User: The target is large ribosomal subunit protein bL9 from the Parcubacteria group: MKVILLQDIRNIGKKNEIKNVSDGYARNFLFPSALAKSATASGMKELEKDKARLEKEDEATKKHLVEISRLLNDRHIEFSLKTGERGEVFGSITKDAISKALRDTGWLGKERVEIKIAHPLKELGEHYVNIDLKRGIAAKLKVVLLPQQ

The starting binder is an antibody Fv: VH: DVQLQESGPSLVKPSQTLSLTCSVTGDSIDDYPVSWIRKFPGNRLEYMGYVYSTSRAEYNPSLKSRISITRDTSKNQYYLDLNSVTTEDTATYYCANRNRHYWGQGTLVTVSA VL: DIVLTQSPATLSVTPGNSVSLSCRASQSIRMSLHWYQQKSHESPRLLIKYARYLVSGIPSRFSGSGSGTDFTLSINSVETEDFGMYFCQQSRGNFYTFGGGTKLEIK

Computed backbone of the complex, before any changes:
């Protein structure tokens, strides 16, 4: 019989997939354990409703991330750093420092992002830092290292 | 070390588009933008704009309606297009790394009928 | 737009004497001012970054000072190779601007 999986089941399939299983396996194990339900007309209608809801939520999340991306592309953050007499920077700016500074701006709301730098920033001036917003959405944030006055 | 070199026509007629190429060698990965700057016959320097990704450039407001700055990262090349030129656009054109101390040699472009 | 005003426009000096060149910004640019030298038929060369930090390879007779709106480039004991144009440039705004330049010439 055809069943709708209610969660991921190893060697069977993933949540919300329709699988053909033996009647005994469905009736004696999957249904009593709430691991699947019958693929009835009612069950299929509910599945399509759940899929439509999740797709709508996913599109809303993507739209929100695109707005954050536009905001980040137009803004910058600054760090004031101690320097030596020849302009050498004491210390460096890590991805954790950038992440904290971004969170302190409030621009991200509750979203979590990944700062993509290979090495901490060590030179005065402008740096263009890739930000991974997830779901294939990215931004380039300007980070400026300035000497302390 | 990074080297920048401008190339393109030395003479352009009024109302045409001035198109220049900046070729960058010695560094094939660059997170720093490339800028275009020009020097007029009176020794005045004008910052024209820069580009830091293929989708993003910033322009001098006085040129914004006429200018396009683009890049091809696969070729390490940056492009300046200036539309509808007049004799007032006669200048030596430079490309430069925005955050580094490297400028190209410059190329003189004369706009004349 | 941040306007940079350089003075004097021309400065005549005998080699061996010291000079100071002025750059004034129309609004505070903190320390985001840079000094360039350009000799005839050459590209501009960065001398000083962030108001006072001498670029590697630039002679120590060059120095910079100031912050906010008023900046000075000083050349102690001018040498014959120092003659040419000097420009200030600001990087505080998203859009960079240059001063009008000071021509340093032999008296």
């Amino acid at each position: 019989m055809k069943v709708i999986l209610l969660q991921d089941i190893r060697n069977i399939g993933k949540k919300n997939e329709i699988k053909n299983v033996s009647d005994g396996y469905a009736r004696n194990f999957l249904f009593p354990s709430a691991l699947a339900k019958s693929a009835t007309a009612s069950g299929m209608k509910e599945l399509e409703k759940d899929k439509a809801r999740l797709e709508k939520e996913d599109e809303a999340t993507k739209k929100h991330l695109v707005e954050i991306s536009r905001l980040l592309n137009d803004r910058h953050i600054e760090f004031s750093l101690k320097t030596g007499e020849r302009g050498e920077v004491f210390g460096s700016i890590t991805k954790d420092a950038i992440s904290k500074a971004l969170r302190d701006t409030g621009w991200l709301g509750k979203e979590r992002v990944e700062i993509k730098i290979a090495h901490p920033l060590k030179e005065l001036g402008e740096h263009y830092v890739n930000i991974d917003l997830k779901r294939g959405i990215a931004a380039k944030l300007k980070v400026v290292l300035l000497p302390q006055q | 070390d990074v080297q920048l070199q401008e190339s393109g026509p030395s003479l352009v007629k009024p109302s045409q588009t001035l198109s220049l190429t900046c070729s960058v060698t010695g560094d094939s990965i660059d997170d720093y933008p490339v800028s275009w700057i020009r020097k007029f016959p009176g020794n005045r320097l004008e910052y024209m704009g820069y580009v830091y990704s293929t989708s993003r450039a910033e322009y001098n407001p006085s040129l914004k309606s006429r200018i396009s700055i683009t890049r091809d990262t696969s070729k390490n090349q940056y492009y300046l297009d200036l539309n509808s030129v007049t004799t007032e656009d006669t200048a030596t054109y430079y490309c430069a790394n925005r955050n580094r101390h490297y400028w190209g040699q410059g190329t003189l472009v004369t706009v004349s009928a | 737009d941040i306007v940079l005003t350089q003075s004097p426009a021309t400065l005549s000096v005998t080699p061996g004497n010291s000079v100071s060149l002025s750059c004034r910004a129309s609004q505070s640019i903190r320390m985001s001012l840079h000094w360039y030298q350009q000799k005839s038929h050459e590209s501009p060369r960065l001398l000083i970054k962030y108001a006072r930090y001498l670029v590697s390879g630039i002679p120590s007779r060059f120095s910079g000072s100031g912050s906010g709106t008023d900046f000075t480039l000083s050349i102690n004991s001018v040498e014959t190779e120092d003659f040419g144009m000097y420009f200030c440039q600001q990087s505080r705004g998203n859009f960079y601007t240059f001063g009008g330049g000071t021509k340093l010439e032999i008296k």

Where does it sit?

Reply: It covers a strand surface carrying target Glu126, Tyr128, Lys140 and Leu146, reaching helix residues Asn73 and Asp74 and the loop around Thr83. The structures and binding effects described here are all inferred by computation, not observed. HC and LC mark the binder's heavy and light chain residues, numbered sequentially along each chain; unprefixed residues are the target's.

User: What happens with HC Asn99 to Leu and LC Tyr96 to Asp?

Reply: Both original residues hydrogen-bond to Glu126, HC Asn99 through the target's backbone. Predicted affinity is lower, so the start remains the running best. Neither replacement holds a contact, although LC Arg52 gains a hydrogen bond to Thr83. Loosening the hold around Glu126 probably hurts, but this step cannot apportion the blame.

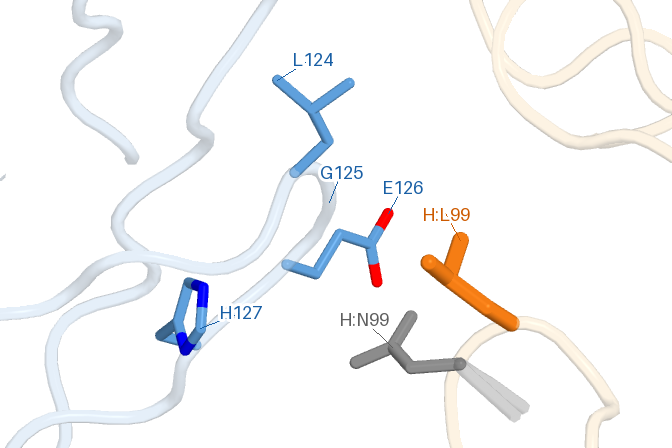
HC Asn99 to Leu, with the old side chain gray, the new one orange, and target Leu124 through His127 blue. In every panel, a dashed line is a polar contact in that particular model; the description keeps to bonds found in a majority of the models.

User: And LC Leu54 to Ile?

Reply: The leucine has no lasting contact with the target. Predicted affinity is about the same, and the change is not kept. Isoleucine finds no partner either.

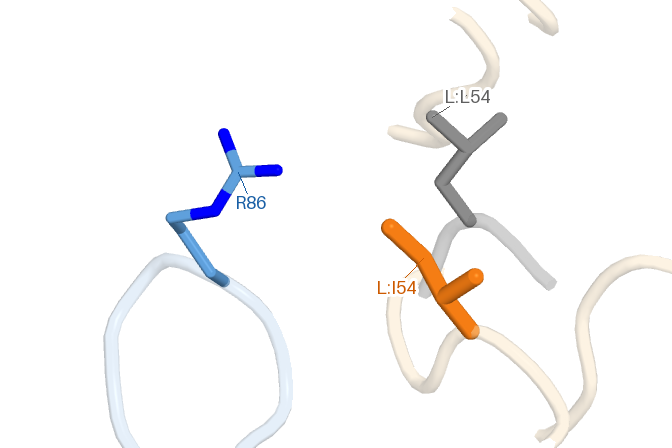
LC Leu54 to Ile, shown with target Arg86.

User: How about LC Tyr50 to Phe with LC Tyr53 to Val?

Reply: LC Tyr50 lies against Leu124, Gly125, Leu146 and Pro147, while LC Tyr53 hydrogen-bonds to Thr83 and rests on it, Gly87 and Pro147. The pair leaves predicted affinity essentially level and is set aside. Phenylalanine preserves the packing, but valine retains only Gly87. LC Arg30 trades its Glu78 salt bridge for contact with Gln149, and LC Arg52 bonds to Thr83, perhaps compensating.

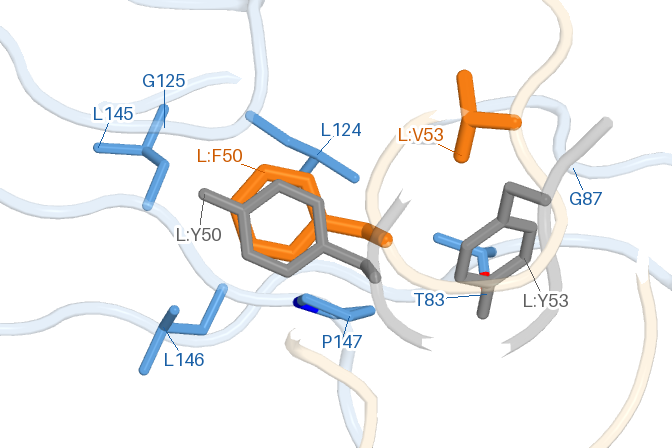
LC Tyr50 to Phe and LC Tyr53 to Val, with target Thr83, Gly87, Leu124, Leu146 and Pro147.

User: What about HC Asn99 to Thr and LC Phe95 to Ile?

Reply: The asparagine bonds to the Glu126 backbone, and the phenylalanine has no stable target contact. Predicted affinity is higher, and both changes enter the running best. Threonine settles against Tyr128, isoleucine stays out of contact, and LC Tyr96 loses its bond to Glu126. A small branched side chain may suit the Tyr128 ring, though neither change is tested alone.

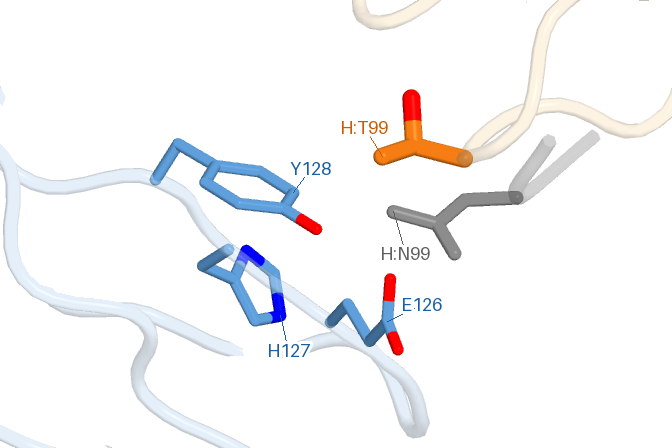
HC Asn99 to Thr, with target Glu126, His127 and Tyr128.

User: What do LC Tyr50 to Phe and LC Leu54 to Arg do?

Reply: The tyrosine covers the patch around Leu124 and Leu146, and the leucine only grazes Arg86. There is little difference in predicted affinity, so neither is adopted. Phenylalanine covers the same patch, and arginine likewise just brushes Arg86. The tyrosine's hydroxyl appears dispensable.

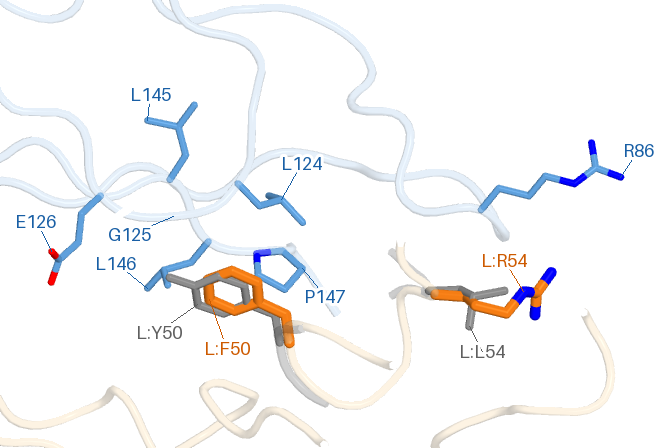
LC Tyr50 to Phe and LC Leu54 to Arg, with target Arg86, Leu124, Gly125, Leu146 and Pro147.

User: And HC Thr54 to Arg with LC Arg30 to Leu?

Reply: HC Thr54 has no regular partner, whereas LC Arg30 forms a salt bridge with Glu78 and touches Gln149. Predicted affinity holds roughly steady, and the running best stands. Neither new residue engages the target. The bridge may be worth little, as is common when water competes for the charges.

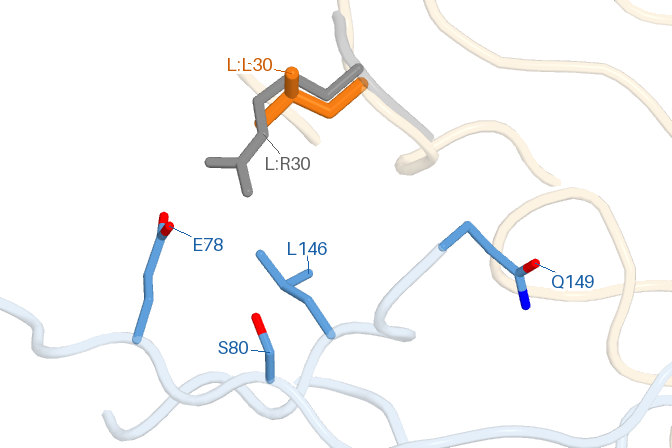
LC Arg30 to Leu, with target Glu78, Ser80, Leu146 and Gln149.

User: How does LC Ser32 to Arg fare?

Reply: The serine makes only glancing contact with Leu146. This step leaves predicted affinity about where it was and is not carried forward. Arginine pairs with Glu78 and leans on Leu146, but the cost of desolvating and ordering a long charged side chain may cancel the benefit.

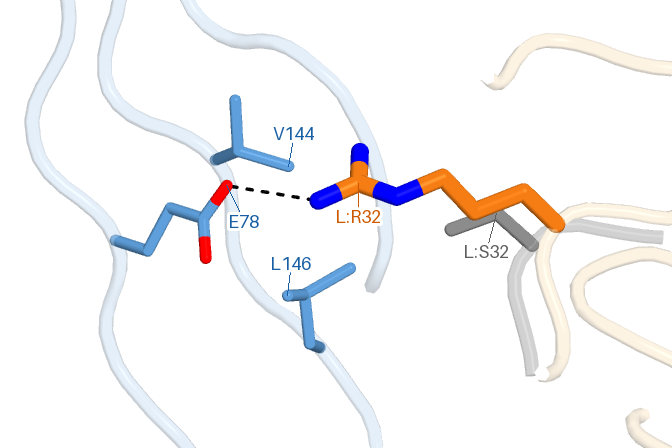
LC Ser32 to Arg, with target Glu78, Val144 and Leu146.

User: What about LC Met31 to Phe plus LC Leu54 to Ile?

Reply: The methionine rests on Pro147 and Gln149, and the leucine skims Arg86. Predicted affinity is similar, so both originals stay. Phenylalanine takes over the methionine's partners without adding any, and isoleucine holds no contact.

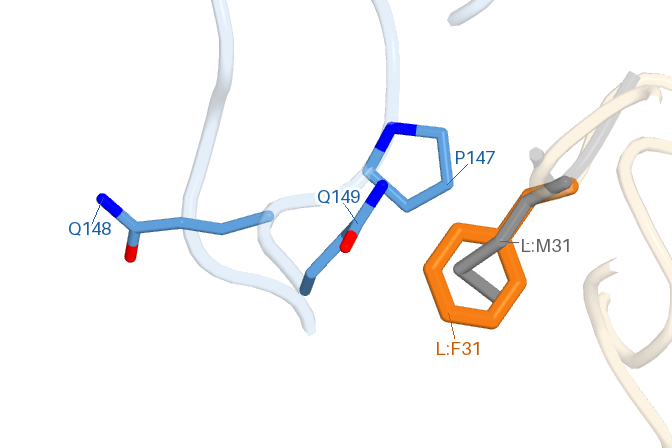
LC Met31 to Phe, with target Pro147, Gln148 and Gln149.

User: And HC Arg56 to Tyr?

Reply: The arginine lies along Asn73 and Asp74, bonding to the former's backbone and forming a salt bridge with the latter. With predicted affinity practically unchanged, the running best stays. Tyrosine touches both residues and hydrogen-bonds to Asp74, plausibly an even trade. Meanwhile HC Thr99 meets Glu126, and HC Glu58 comes close to the similarly negative Asp74.

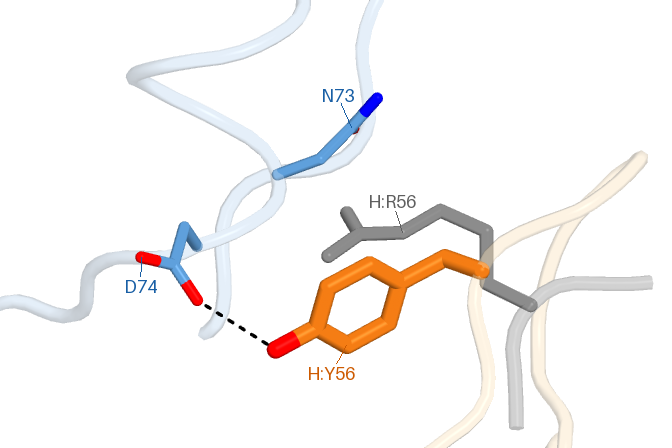
HC Arg56 to Tyr, with target Asn73 and Asp74.

User: What comes of HC Glu58 to Arg and LC Val55 to Gln?

Reply: Neither original residue consistently reaches the target. The result is higher predicted affinity, making this the running best. HC Arg58 forms a salt bridge with Asp74 and bonds to its backbone, HC Thr99 gains contact with Glu126, and LC Gln55 remains unengaged. Reversing the charge near Asp74 is the likeliest explanation, although the paired changes prevent firm credit.

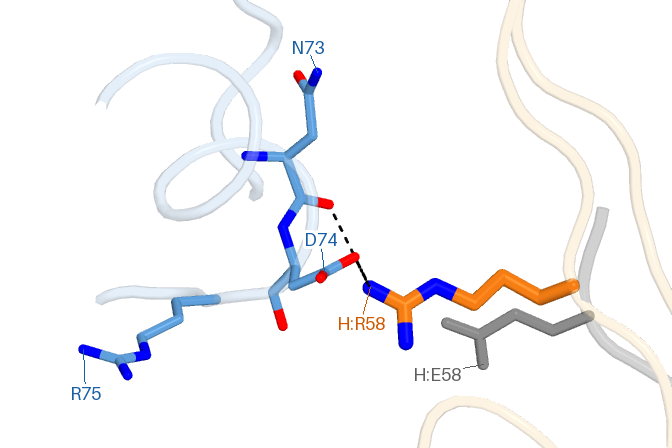
HC Glu58 to Arg, with target Asn73, Asp74 and Arg75.

User: How about LC Tyr96 to Ser?

Reply: In the running best, this tyrosine scarcely reaches Glu126. Predicted affinity comes out lower, and tyrosine is retained. Serine has no lasting contact, but so small a loss hardly explains the result. The ring might support the neighbouring loops or the pairing of the chains.

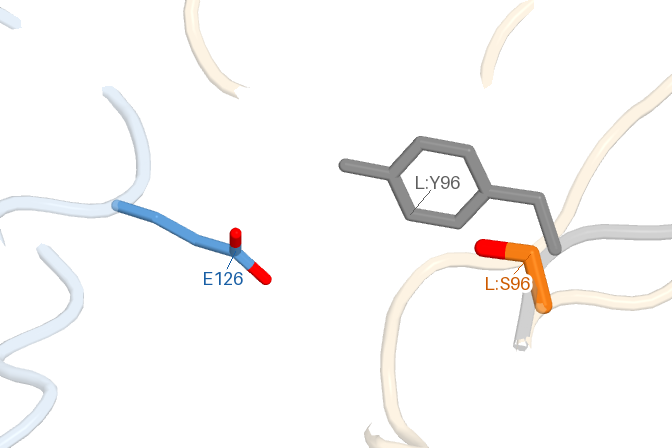
LC Tyr96 to Ser, with target Glu126.

User: And HC Arg56 to Asn?

Reply: The arginine now sits against Asp74 in a salt bridge. Predicted affinity is higher with asparagine, which joins the running best. It touches Asn73, while HC Tyr50 gains packing and a hydrogen bond with Tyr128, and the HC Asp31 backbone bonds to Lys140. With HC Arg58 already serving Asp74, a shorter residue may let the heavy chain seat more closely.

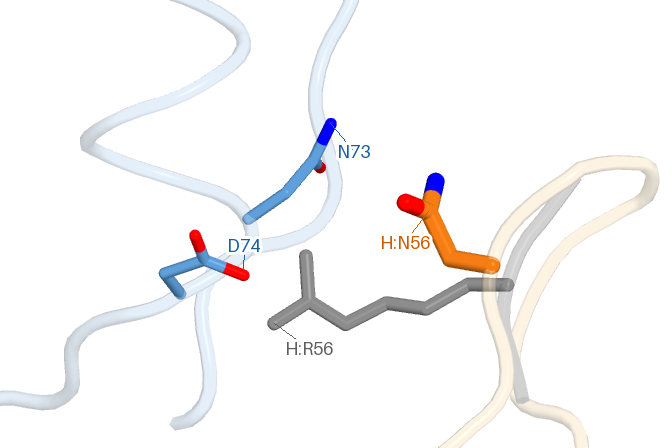
HC Arg56 to Asn, with target Asn73 and Asp74.

User: What does LC Arg92 to Leu do?

Reply: This arginine forms a salt bridge with Glu78. Predicted affinity hardly moves, and the change is dropped. Leucine has no stable partner, again suggesting that an individual bridge to Glu78 contributes little.

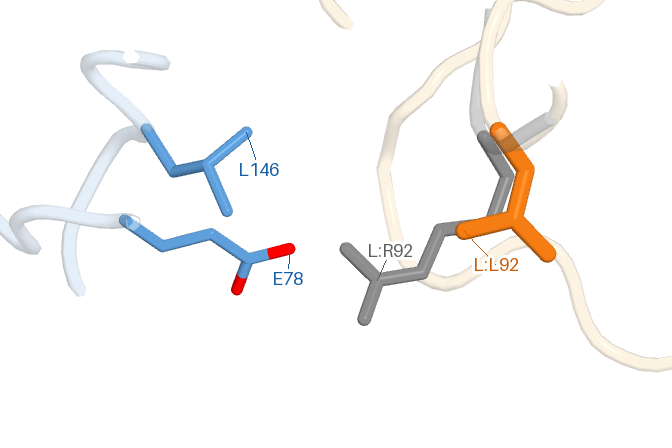
LC Arg92 to Leu, with target Glu78 and Leu146.

User: What about LC Met31 to Phe by itself?

Reply: The methionine still lies against Pro147 and Gln149. No clear shift in predicted affinity follows, so it stays. Phenylalanine meets the same residues, and this spot seems to accept either hydrophobic side chain.

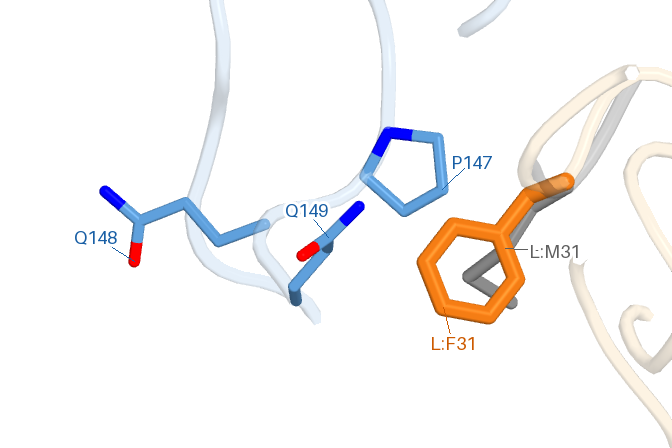
LC Met31 to Phe, shown beside target Pro147 through Gln149.

User: And LC Tyr50 to Glu?

Reply: The ring spans Leu124, Gly125, Leu146 and Pro147. Predicted affinity is far lower, and the change is rejected. Glutamate keeps only Leu124, and the backbone bond from HC Asp31 to Lys140 disappears. Since phenylalanine is tolerated, the likely problem is replacing a broad ring with a charge on a nonpolar patch.

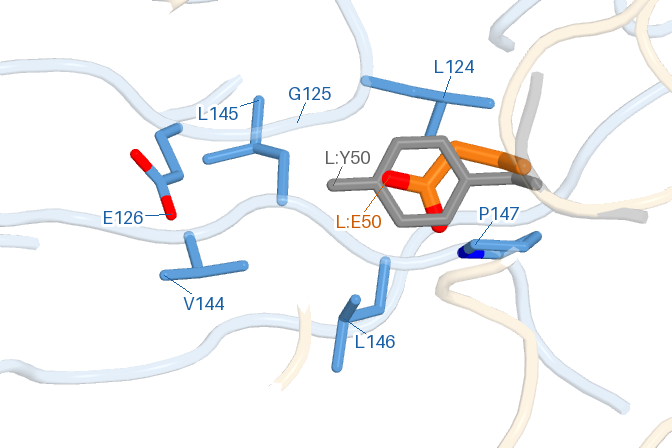
LC Tyr50 to Glu, with target Leu124 through Glu126 and Val144 through Pro147.

User: Which design is best overall?

Reply: It carries HC Arg56 to Asn, HC Glu58 to Arg, HC Asn99 to Thr, LC Val55 to Gln and LC Phe95 to Ile. Its predicted affinity is far higher than the start's, and its interface is modelled with confidence.

Its sequence is: VH: DVQLQESGPSLVKPSQTLSLTCSVTGDSIDDYPVSWIRKFPGNRLEYMGYVYSTSNARYNPSLKSRISITRDTSKNQYYLDLNSVTTEDTATYYCANRTRHYWGQGTLVTVSA VL: DIVLTQSPATLSVTPGNSVSLSCRASQSIRMSLHWYQQKSHESPRLLIKYARYLQSGIPSRFSGSGSGTDFTLSINSVETEDFGMYFCQQSRGNIYTFGGGTKLEIK

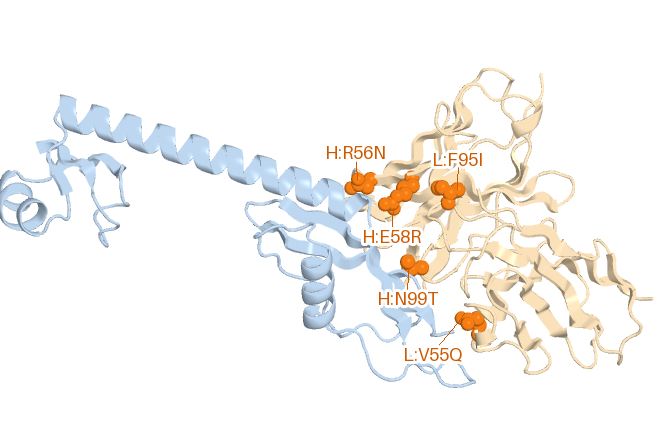
The whole final complex, with the target pale blue, the binder pale orange and the changed side chains as orange spheres.

User: What does this target want from a binder?

Reply: The predictions favor an aromatic ring at LC position 50, over Leu124, Gly125, Leu146 and Pro147. They also favor keeping LC Tyr96, which bonds to Glu126 again in the final model. There, HC Arg98 pairs with Glu126, and HC Pro33, HC Tyr50 and HC Tyr52 surround Tyr128, though no step tests those four residues.

At the helix, they favor a short polar asparagine at HC position 56 alongside a positive HC Arg58, whose final contacts are hydrogen bonds to the Asn73 and Asp74 backbone. A compact HC Thr99 appears to suit Glu126 and Tyr128. The evidence for both HC Arg58 and HC Thr99 comes from paired changes.

Adding or removing a salt bridge to Glu78 makes little predicted difference, as do the substitutions tried at LC positions 31 and 54. What the predictions advise against is a small polar or acidic replacement for LC Tyr96 and, above all, a negative charge in place of the LC Tyr50 ring.